# Designing a minibinder against LptE

The target is the LPS-assembly lipoprotein LptE.

Target sequence: MARPLPNCALVLTNEQESQRAATYTGGSRSAEYELTTVLNYTVEGQNDTVLLEDKLQVQKYYVYDGNNINGSGQEAVQVRQEMRRDLVQGMMVRLQQLTPVRLQDLQHKADERAKAEARALQEAQRIQDETPQQSPLEVPAP

Starting binder sequence: ESLIKEIAEDLKELFKSLPSLGGIKVKVKKPKKSKSLIDALYIKFLAEEAAEEDDPKKKKYIIEKLREAISDYLNQ

In silico complex, binder last:
Amino acid sequence: MARPLPNCALVLTNEQESQRAATYTGGSRSAEYELTTVLNYTVEGQNDTVLLEDKLQVQKYYVYDGNNINGSGQEAVQVRQEMRRDLVQGMMVRLQQLTPVRLQDLQHKADERAKAEARALQEAQRIQDETPQQSPLEVPAP
Amino acid sequence: ESLIKEIAEDLKELFKSLPSLGGIKVKVKKPKKSKSLIDALYIKFLAEEAAEEDDPKKKKYIIEKLREAISDYLNQ
Repeated sequence: MARPLPNCALVLTNEQESQRAATYTGGSRSAEYELTTVLNYTVEGQNDTVLLEDKLQVQKYYVYDGNNINGSGQEAVQVRQEMRRDLVQGMMVRLQQLTPVRLQDLQHKADERAKAEARALQEAQRIQDETPQQSPLEVPAP
Repeated sequence: ESLIKEIAEDLKELFKSLPSLGGIKVKVKKPKKSKSLIDALYIKFLAEEAAEEDDPKKKKYIIEKLREAISDYLNQ
């Protein structure tokens, strides 16, 4: 089922980074933090309709070693690159799980919601058209 | 360059080489200016190490690394 997905767009909508302390070991000169990056995205179908909205999360540990400051700087570069790579790989996996049938179902559901909203708007307009208009600038004749 | 834009470019290149994903357009919606949390943590630890170091030579070395890290951070 590795057929190309039809006419859709991946929209990256937000990216957020956070951290929390994981472990302090080996005295005062080293620290370990769990880093989390969350990437929010949507998949859009026909007419720029949002078919699904989801998020992708990756986690990596960053270790600072005060006894190797230069190495700790290089590890920061490497961990940043690994998180970037992991997000790209995770996104690829998510998109490969989508099928044309699933996208067609999502598109149909979105189109049905749009039809229902259009009918509701038409009903609201009909009710409004039945309401007499009155200009605030006109004074009724005595 | 923000991480979200870098990921978008990586995905565009990757999709060119994958038959199942090659028709997907990649967009970025109003990306926020993104600062690297890892680089900020490295700077934080250097500052803490500099504050706690009593040896003038070691302190000077840590401060120099801190200056370099801040410069790199600001120029990205």

The structures here are computed, so read every effect on binding as a prediction, not a measurement.

## Variant 1: I7Y+L37F+Y42S

What happens when the binder gains a tyrosine in helix 1, and a phenylalanine and a serine in helix 2?

Prediction: The effect is negative, and the starting design remains the incumbent, the best so far. Binder I7 lies against target L39, L87 and V88; tyrosine keeps L87 but turns toward E15 and R84. F37 loses the leucine's hold on target E17, S18 and Q19, and S42 gives up the tyrosine's contacts around target Y64. The pose shifts, and any of these mutations could be responsible.

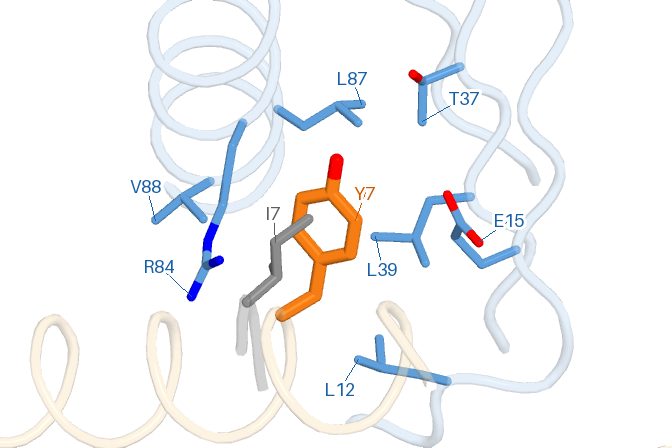
I7Y near target L39, R84, L87 and V88, with the old side chain gray, the new one orange and target residues blue. Here and below, any dashes link polar atoms that lie close in one sampled model; the text follows the consensus of the predictions, so the two can differ.

## Variant 2: L21R

How does arginine fare in the binder's loop after helix 1?

Prediction: The swap is predicted to be harmless but brings no gain, so the incumbent stays. Leucine rests against target L95 and Q96, which arginine only grazes. That contact appears dispensable.

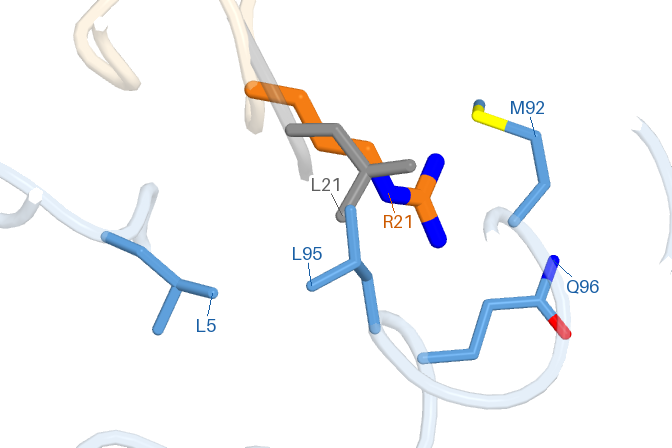
L21R beside target L95 and Q96.

## Variant 3: K25Y+L46D

What follows from a tyrosine in the binder's strand and an aspartate in helix 2?

Prediction: The pair is expected to reduce affinity sharply and is dropped. In the incumbent, K25 pairs its backbone with target C8 and L10, while L46 touches target I69. The variant cannot be placed reliably, so its contacts offer no explanation. Aspartate is a poor helix former and a poor partner for isoleucine, but K25Y may also contribute.

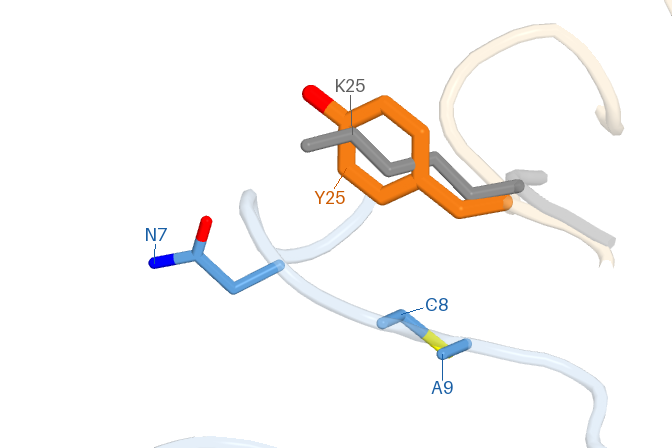
K25Y beside target N7, C8 and A9.

## Variant 4: L3V+L37I+Q76N

Do conservative swaps in helix 1, helix 2 and the binder's tail matter?

Prediction: The effect is neutral, and the incumbent is unchanged. V3 keeps target E15 but loses R84. I37 preserves the leucine's contacts with target E17, S18 and Q19, including the backbone hydrogen bond, suggesting that either aliphatic shape fits. N76 loses only a faint brush with target R80.

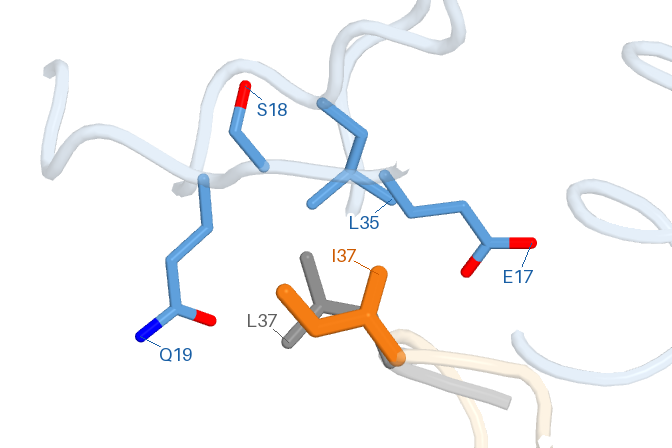
L37I beside target E17, S18 and Q19.

## Variant 5: L3K+E53L

What if helix 1 gains a charge while the loop after helix 2 loses one?

Prediction: This combination is predicted to be harmful and is set aside. K3 trades the leucine's contacts with target E15 and R84 for a salt bridge to E17, but sits near the like-charged R80. L53 cannot keep the glutamate's bridge to target R29. The pose shifts and binder I7 leaves target L87 and V88, so the new bridge may come at the expense of hydrophobic packing.

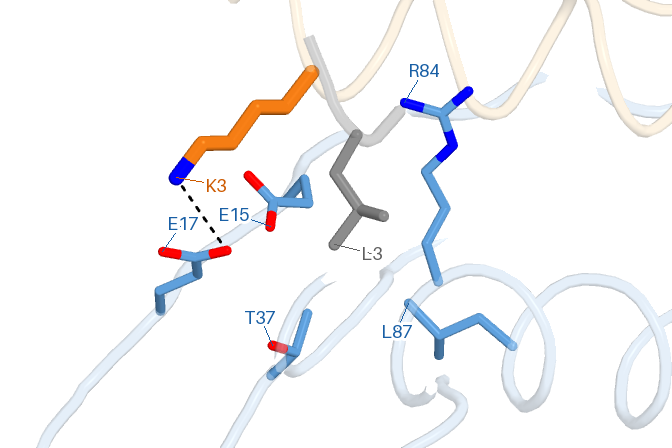
L3K among target E15, E17 and R84.

## Variant 6: G22K+E49H

What do a lysine in the loop before the strand and a histidine in helix 2 do together?

Prediction: They are expected to enhance affinity, and this variant becomes the incumbent. Binder position 22 has no steady target contact before or after. H49 gives up the glutamate's salt bridge to target R29, but hydrogen-bonds to Y64 and reaches G66 and I69. A compact polar ring plausibly suits this site, although the two mutations are not tested separately.

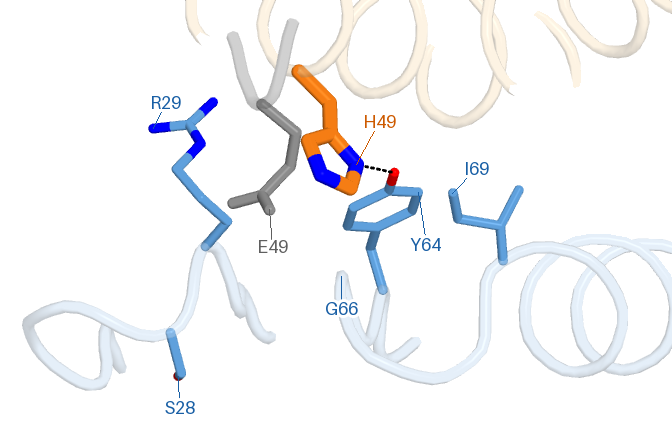
E49H among target R29, Y64, G66 and I69.

## Variant 7: L21N+I24F+E48I

How does the binder respond to asparagine and phenylalanine in that same loop, plus isoleucine in helix 2?

Prediction: Affinity is expected to stay about the same, so the incumbent holds. N21 lets go of target L95 and Q96. F24 keeps target C8 and exchanges L5 and A9 for L10, V43 and L95, while position 48 has no steady partner either way. New hydrophobic contacts may simply offset lost ones.

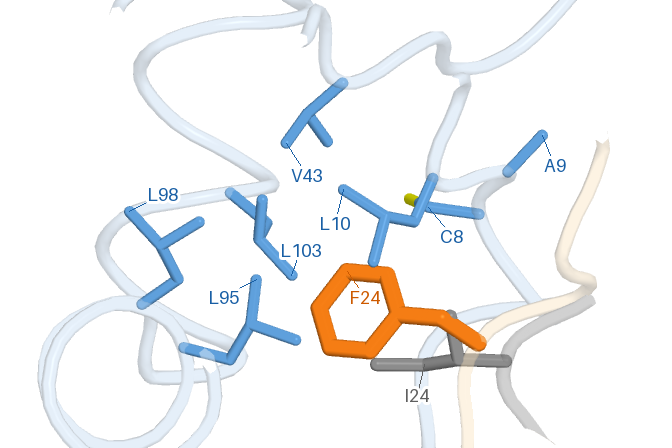
I24F near target C8, L10, V43 and L95.

## Variant 8: E1R+E6F+F45M

What comes of reversing the first residue's charge and changing a side chain in each of helices 1 and 2?

Prediction: The set is predicted to be harmless, without displacing the incumbent. R1 loses a marginal contact with target R80. F6 still touches target R84 but forfeits the salt bridges to R80 and R84, which therefore seem nonessential. M45 covers target A31, Y33 and Y64 much as phenylalanine does.

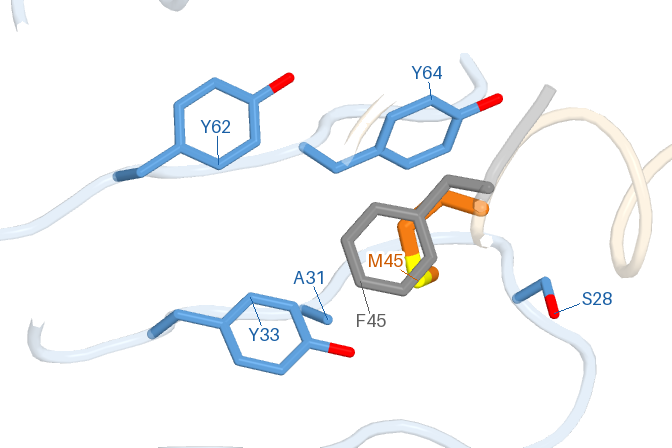
F45M beside target A31, Y33 and Y64.

## Variant 9: I24V+K30N+I38V

What if isoleucines before the strand and in helix 2 become valines, and a loop lysine becomes asparagine?

Prediction: The effect is positive, and all three mutations enter the incumbent. V24 retains target L5, C8 and A9, and V38 retains L35, Y62 and A76 while releasing V79. Position 30 has no steady contact in either form. Binder K65 gains a hydrogen bond to target N70, perhaps because helix 2 settles differently, but the contacts do not clearly explain the gain.

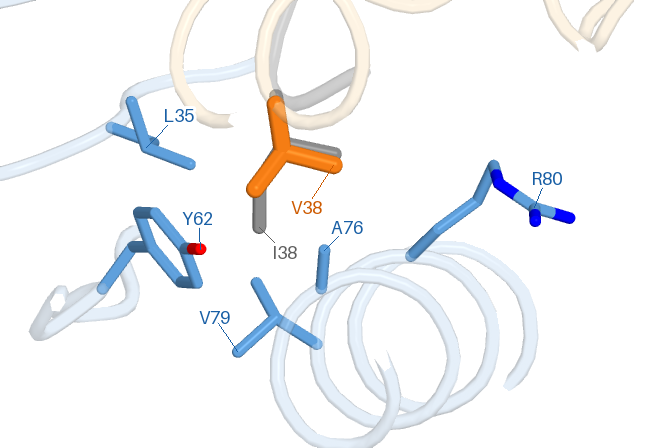
I38V among target L35, Y62, A76 and V79.

## Variant 10: I7Q+S36D+E52R

How do glutamine in helix 1, aspartate just before helix 2 and arginine at its far end fare?

Prediction: A strongly negative effect rules this variant out. Q7 hydrogen-bonds to the backbone of target R84 and keeps L87, but abandons L12, L39 and V88. D36, where serine makes only faint contact, bridges to target R80 yet approaches the like-charged E17. Position 52, previously unengaged, now bonds to the backbone of target S28. A polar amide in a hydrophobic site is a likely cost, though not an isolated one.

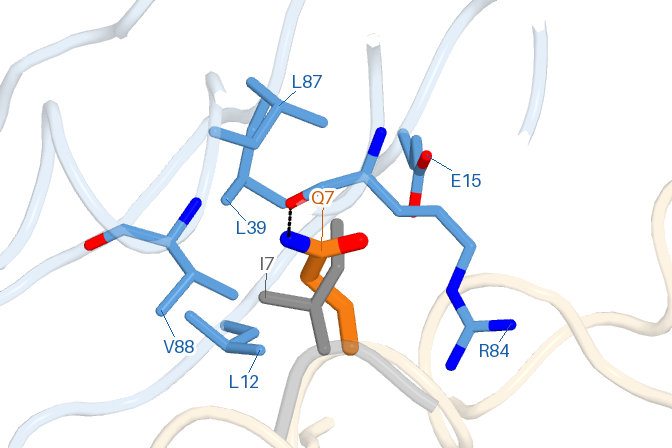
I7Q among target L12, L39, R84, L87 and V88.

## Variant 11: S20G

Does removing a side chain from the loop after helix 1 change anything?

Prediction: The effect is neutral, and the incumbent keeps its serine. Both residues form a backbone hydrogen bond with target L5, an interaction that needs no side chain.

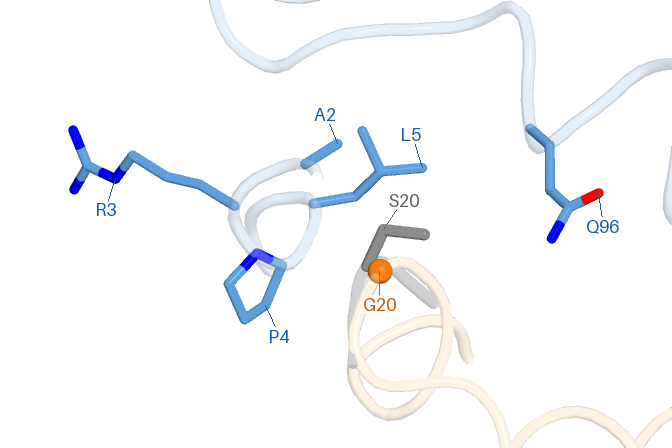
S20G beside target P4 and L5.

## Variant 12: A8W+S20H+F45M

What about tryptophan in helix 1, histidine in the following loop and methionine in helix 2?

Prediction: These mutations are expected to reduce affinity greatly and are discarded. W8 loses the alanine's light touch on target L12. H20 leaves target L5 for L98, T99 and P100, suggesting a rearranged loop, and M45 loses target Y62. Since F45M is tolerated in variant 8, suspicion falls more on the other two.

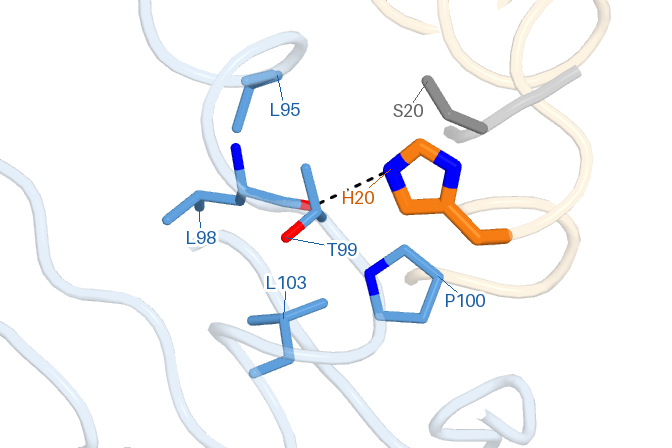
S20H near target L98, T99 and P100, with the old binder overlaid on the new pose.

## Variant 13: L21E+L41Y+E52L

What results from an acidic residue in that loop, with tyrosine and leucine in helix 2?

Prediction: The effect is negative, so the incumbent stands. E21 loses target L5 and only skims L95 and Q96. Y41 keeps the leucine's partners, target Q19 and Y33, and position 52 has none before or after. Binder F45 loses target Y33 and Y62, possibly crowded by the new ring. Other polar residues are tolerated at 21, so lost packing there is unlikely to be the whole story.

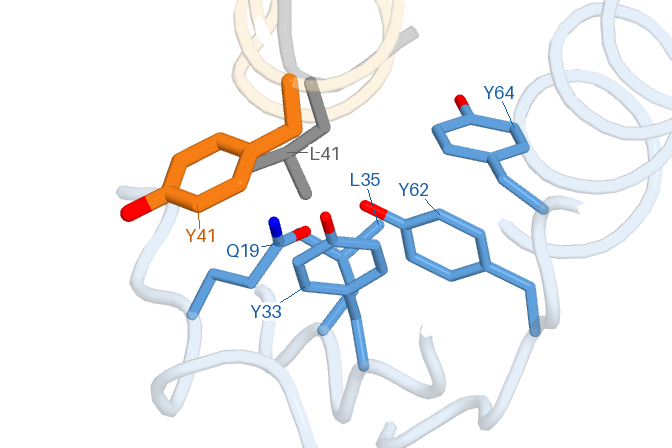
L41Y near target Q19, Y33 and Y62.

## Variant 14: I4L+V24F

How do a leucine in helix 1 and a phenylalanine before the strand compare with the incumbent's residues?

Prediction: They are predicted to be harmless, though not helpful, and are left out. L4 keeps target L12, N14 and E15 but loses L39. F24 reaches target V43 and L95 while leaving L5, and binder S20 loses its backbone bond to L5. As in variant 7, the ring seems merely to redistribute contacts.

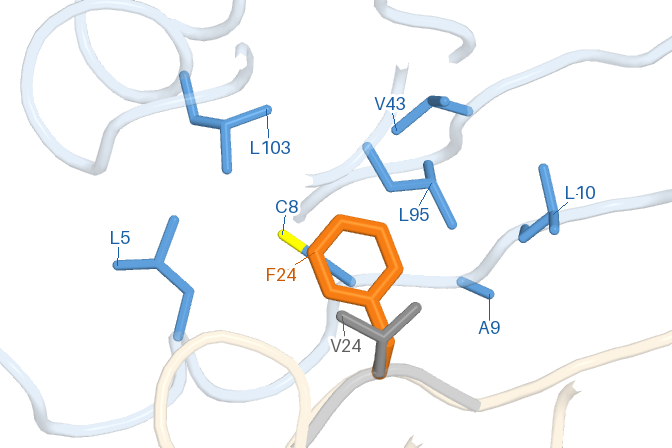
V24F near target L5, C8, V43 and L95.

## Variant 15: L18M

What does a longer, more flexible side chain do just after helix 1?

Prediction: Little change in affinity is expected, and the incumbent remains. M18 keeps the leucine's contact with target M92 and adds Q96, but binder L21 loses Q96, which looks like an even exchange.

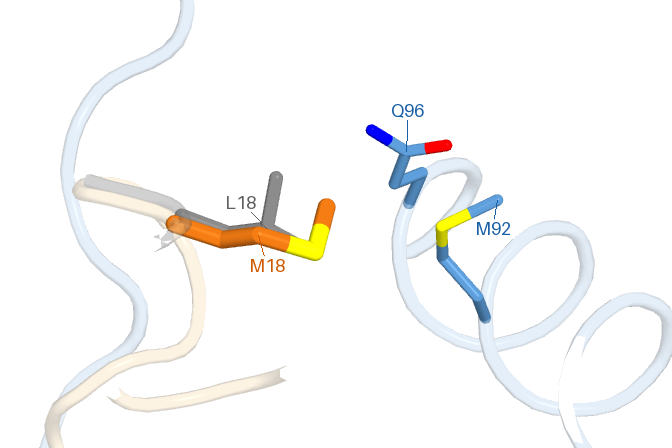
L18M beside target M92 and Q96.

## Variant 16: H49M+E53D

What happens with methionine late in helix 2 and a shorter acid just beyond it?

Prediction: The pair is predicted to be harmful and is not kept. M49 retains target G66 but loses R29, I69 and the hydrogen bond to Y64. D53 lacks the bridge that E53 makes to target R29 in this incumbent. Both losses could matter, although the gain in variant 6 comes without that bridge.

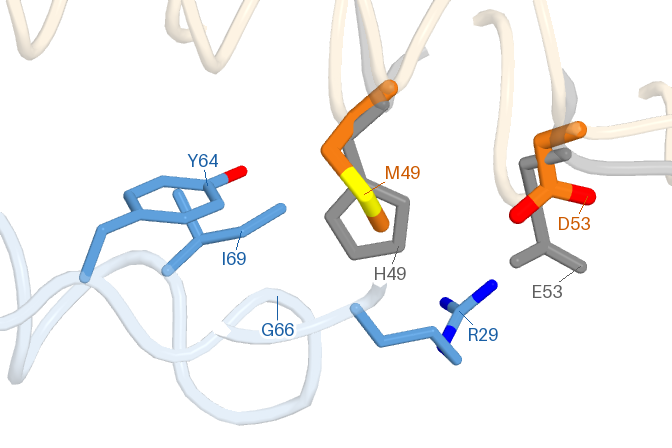
H49M and E53D near target R29, Y64, G66 and I69.

## Variant 17: F45N

How does a small amide compare with an aromatic ring in the middle of helix 2?

Prediction: This mutation is predicted to be helpful and joins the incumbent. Phenylalanine lies against target A31, Y33, Y62 and Y64; asparagine keeps Y64 and hydrogen-bonds to Y33. Binder K44 also bonds to Y33, and binder E52 bridges to target R29. Tyrosine offers a hydroxyl as well as a ring, so this site may reward polar pairing, which neither phenylalanine nor methionine supplies well.

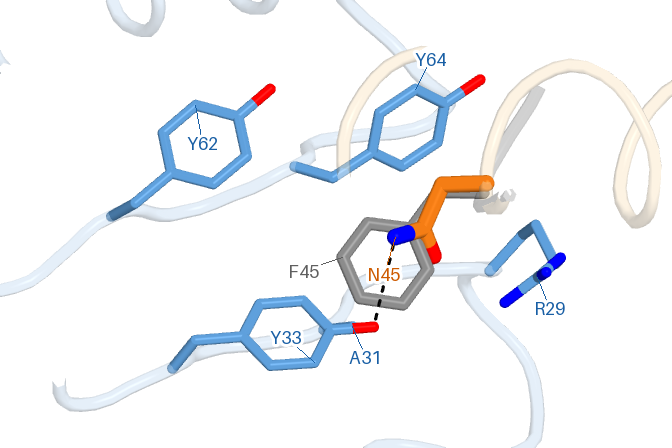
F45N among target A31, Y33, Y62 and Y64.

## Variant 18: F15L+K35N

What if helix 1 loses its aromatic ring and a lysine before helix 2 becomes asparagine?

Prediction: The effect is neutral, leaving the incumbent in place. L15 touches target M92 instead of L10 and L95, apparently an adequate hydrophobic substitute. Position 35 only brushes target E17 with either residue.

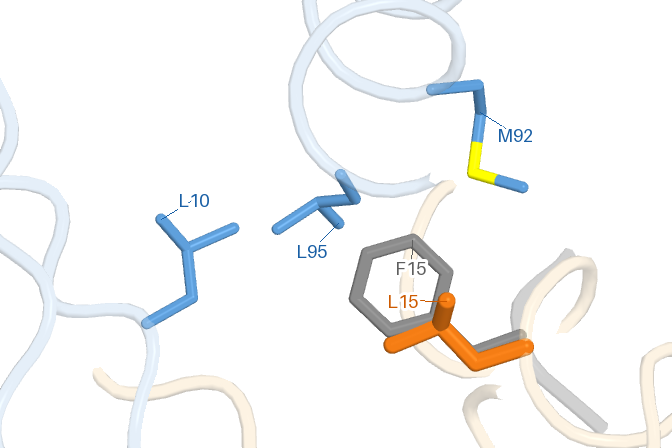
F15L near target L10, M92 and L95.

## Variant 19: V38L+Y42M+H49K

How does helix 2 fare with leucine, methionine and lysine along one face?

Prediction: A large drop in affinity is expected, and the incumbent stays. L38 keeps the valine's contacts and adds target V79. M42 retains target Y64 and S72 but loses G73 and the hydrogen bond to the backbone of I69. K49 keeps target G66 and bonds to N67, leaving R29, Y64 and I69. Losing the bonds made by both rings is a plausible cause, but the mutations' shares cannot be separated.

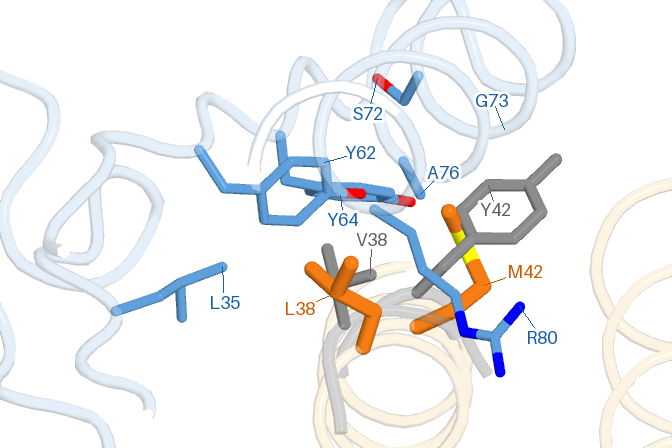
V38L and Y42M near target L35, Y62, Y64, S72 and A76.

## What LptE wants from a binder

The best design is variant 17, carrying G22K+I24V+K30N+I38V+F45N+E49H. It is predicted to bind far better than the starting design, with a confidently modeled interface.

Final sequence: ESLIKEIAEDLKELFKSLPSLKGVKVKVKNPKKSKSLVDALYIKNLAEHAAEEDDPKKKKYIIEKLREAISDYLNQ

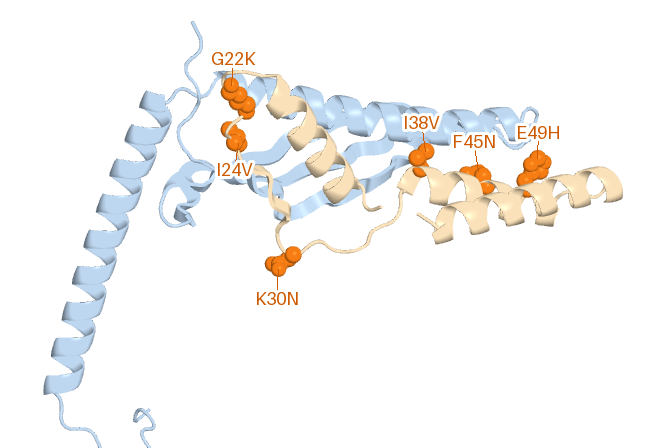
The final complex, with the target pale blue, the binder pale orange and side chains that differ from the start as orange spheres.

The predictions favor a hydrophobic face on helix 1, with binder I4, I7, L11, L14 and F15 covering target L10, L12, L39, L87, V88, M91, M92 and L95. Binder E6 and D10 pair with target R84, though E6 appears replaceable. The backbones of binder K25, K27 and K29 pair with target C8, L10 and L12, and the preceding loop tolerates several substitutions.

Along helix 2, they favor aliphatic residues at 37, 38 and 41, followed by hydrogen-bonding ones: binder Y42 for the backbone of target I69, N45 for target Y33, and H49 for target Y64. Only F45N is shown to help on its own.

The warnings all come from combined mutations, so they are tentative. The predictions disfavor replacing binder I7, Y42 or H49, placing lysine at 3 or aspartate at 36 or 46, and adding bulky rings at 8, 20, 25, 37 or 41. A new salt bridge or hydrogen bond is no assurance of a predicted gain when existing packing is lost.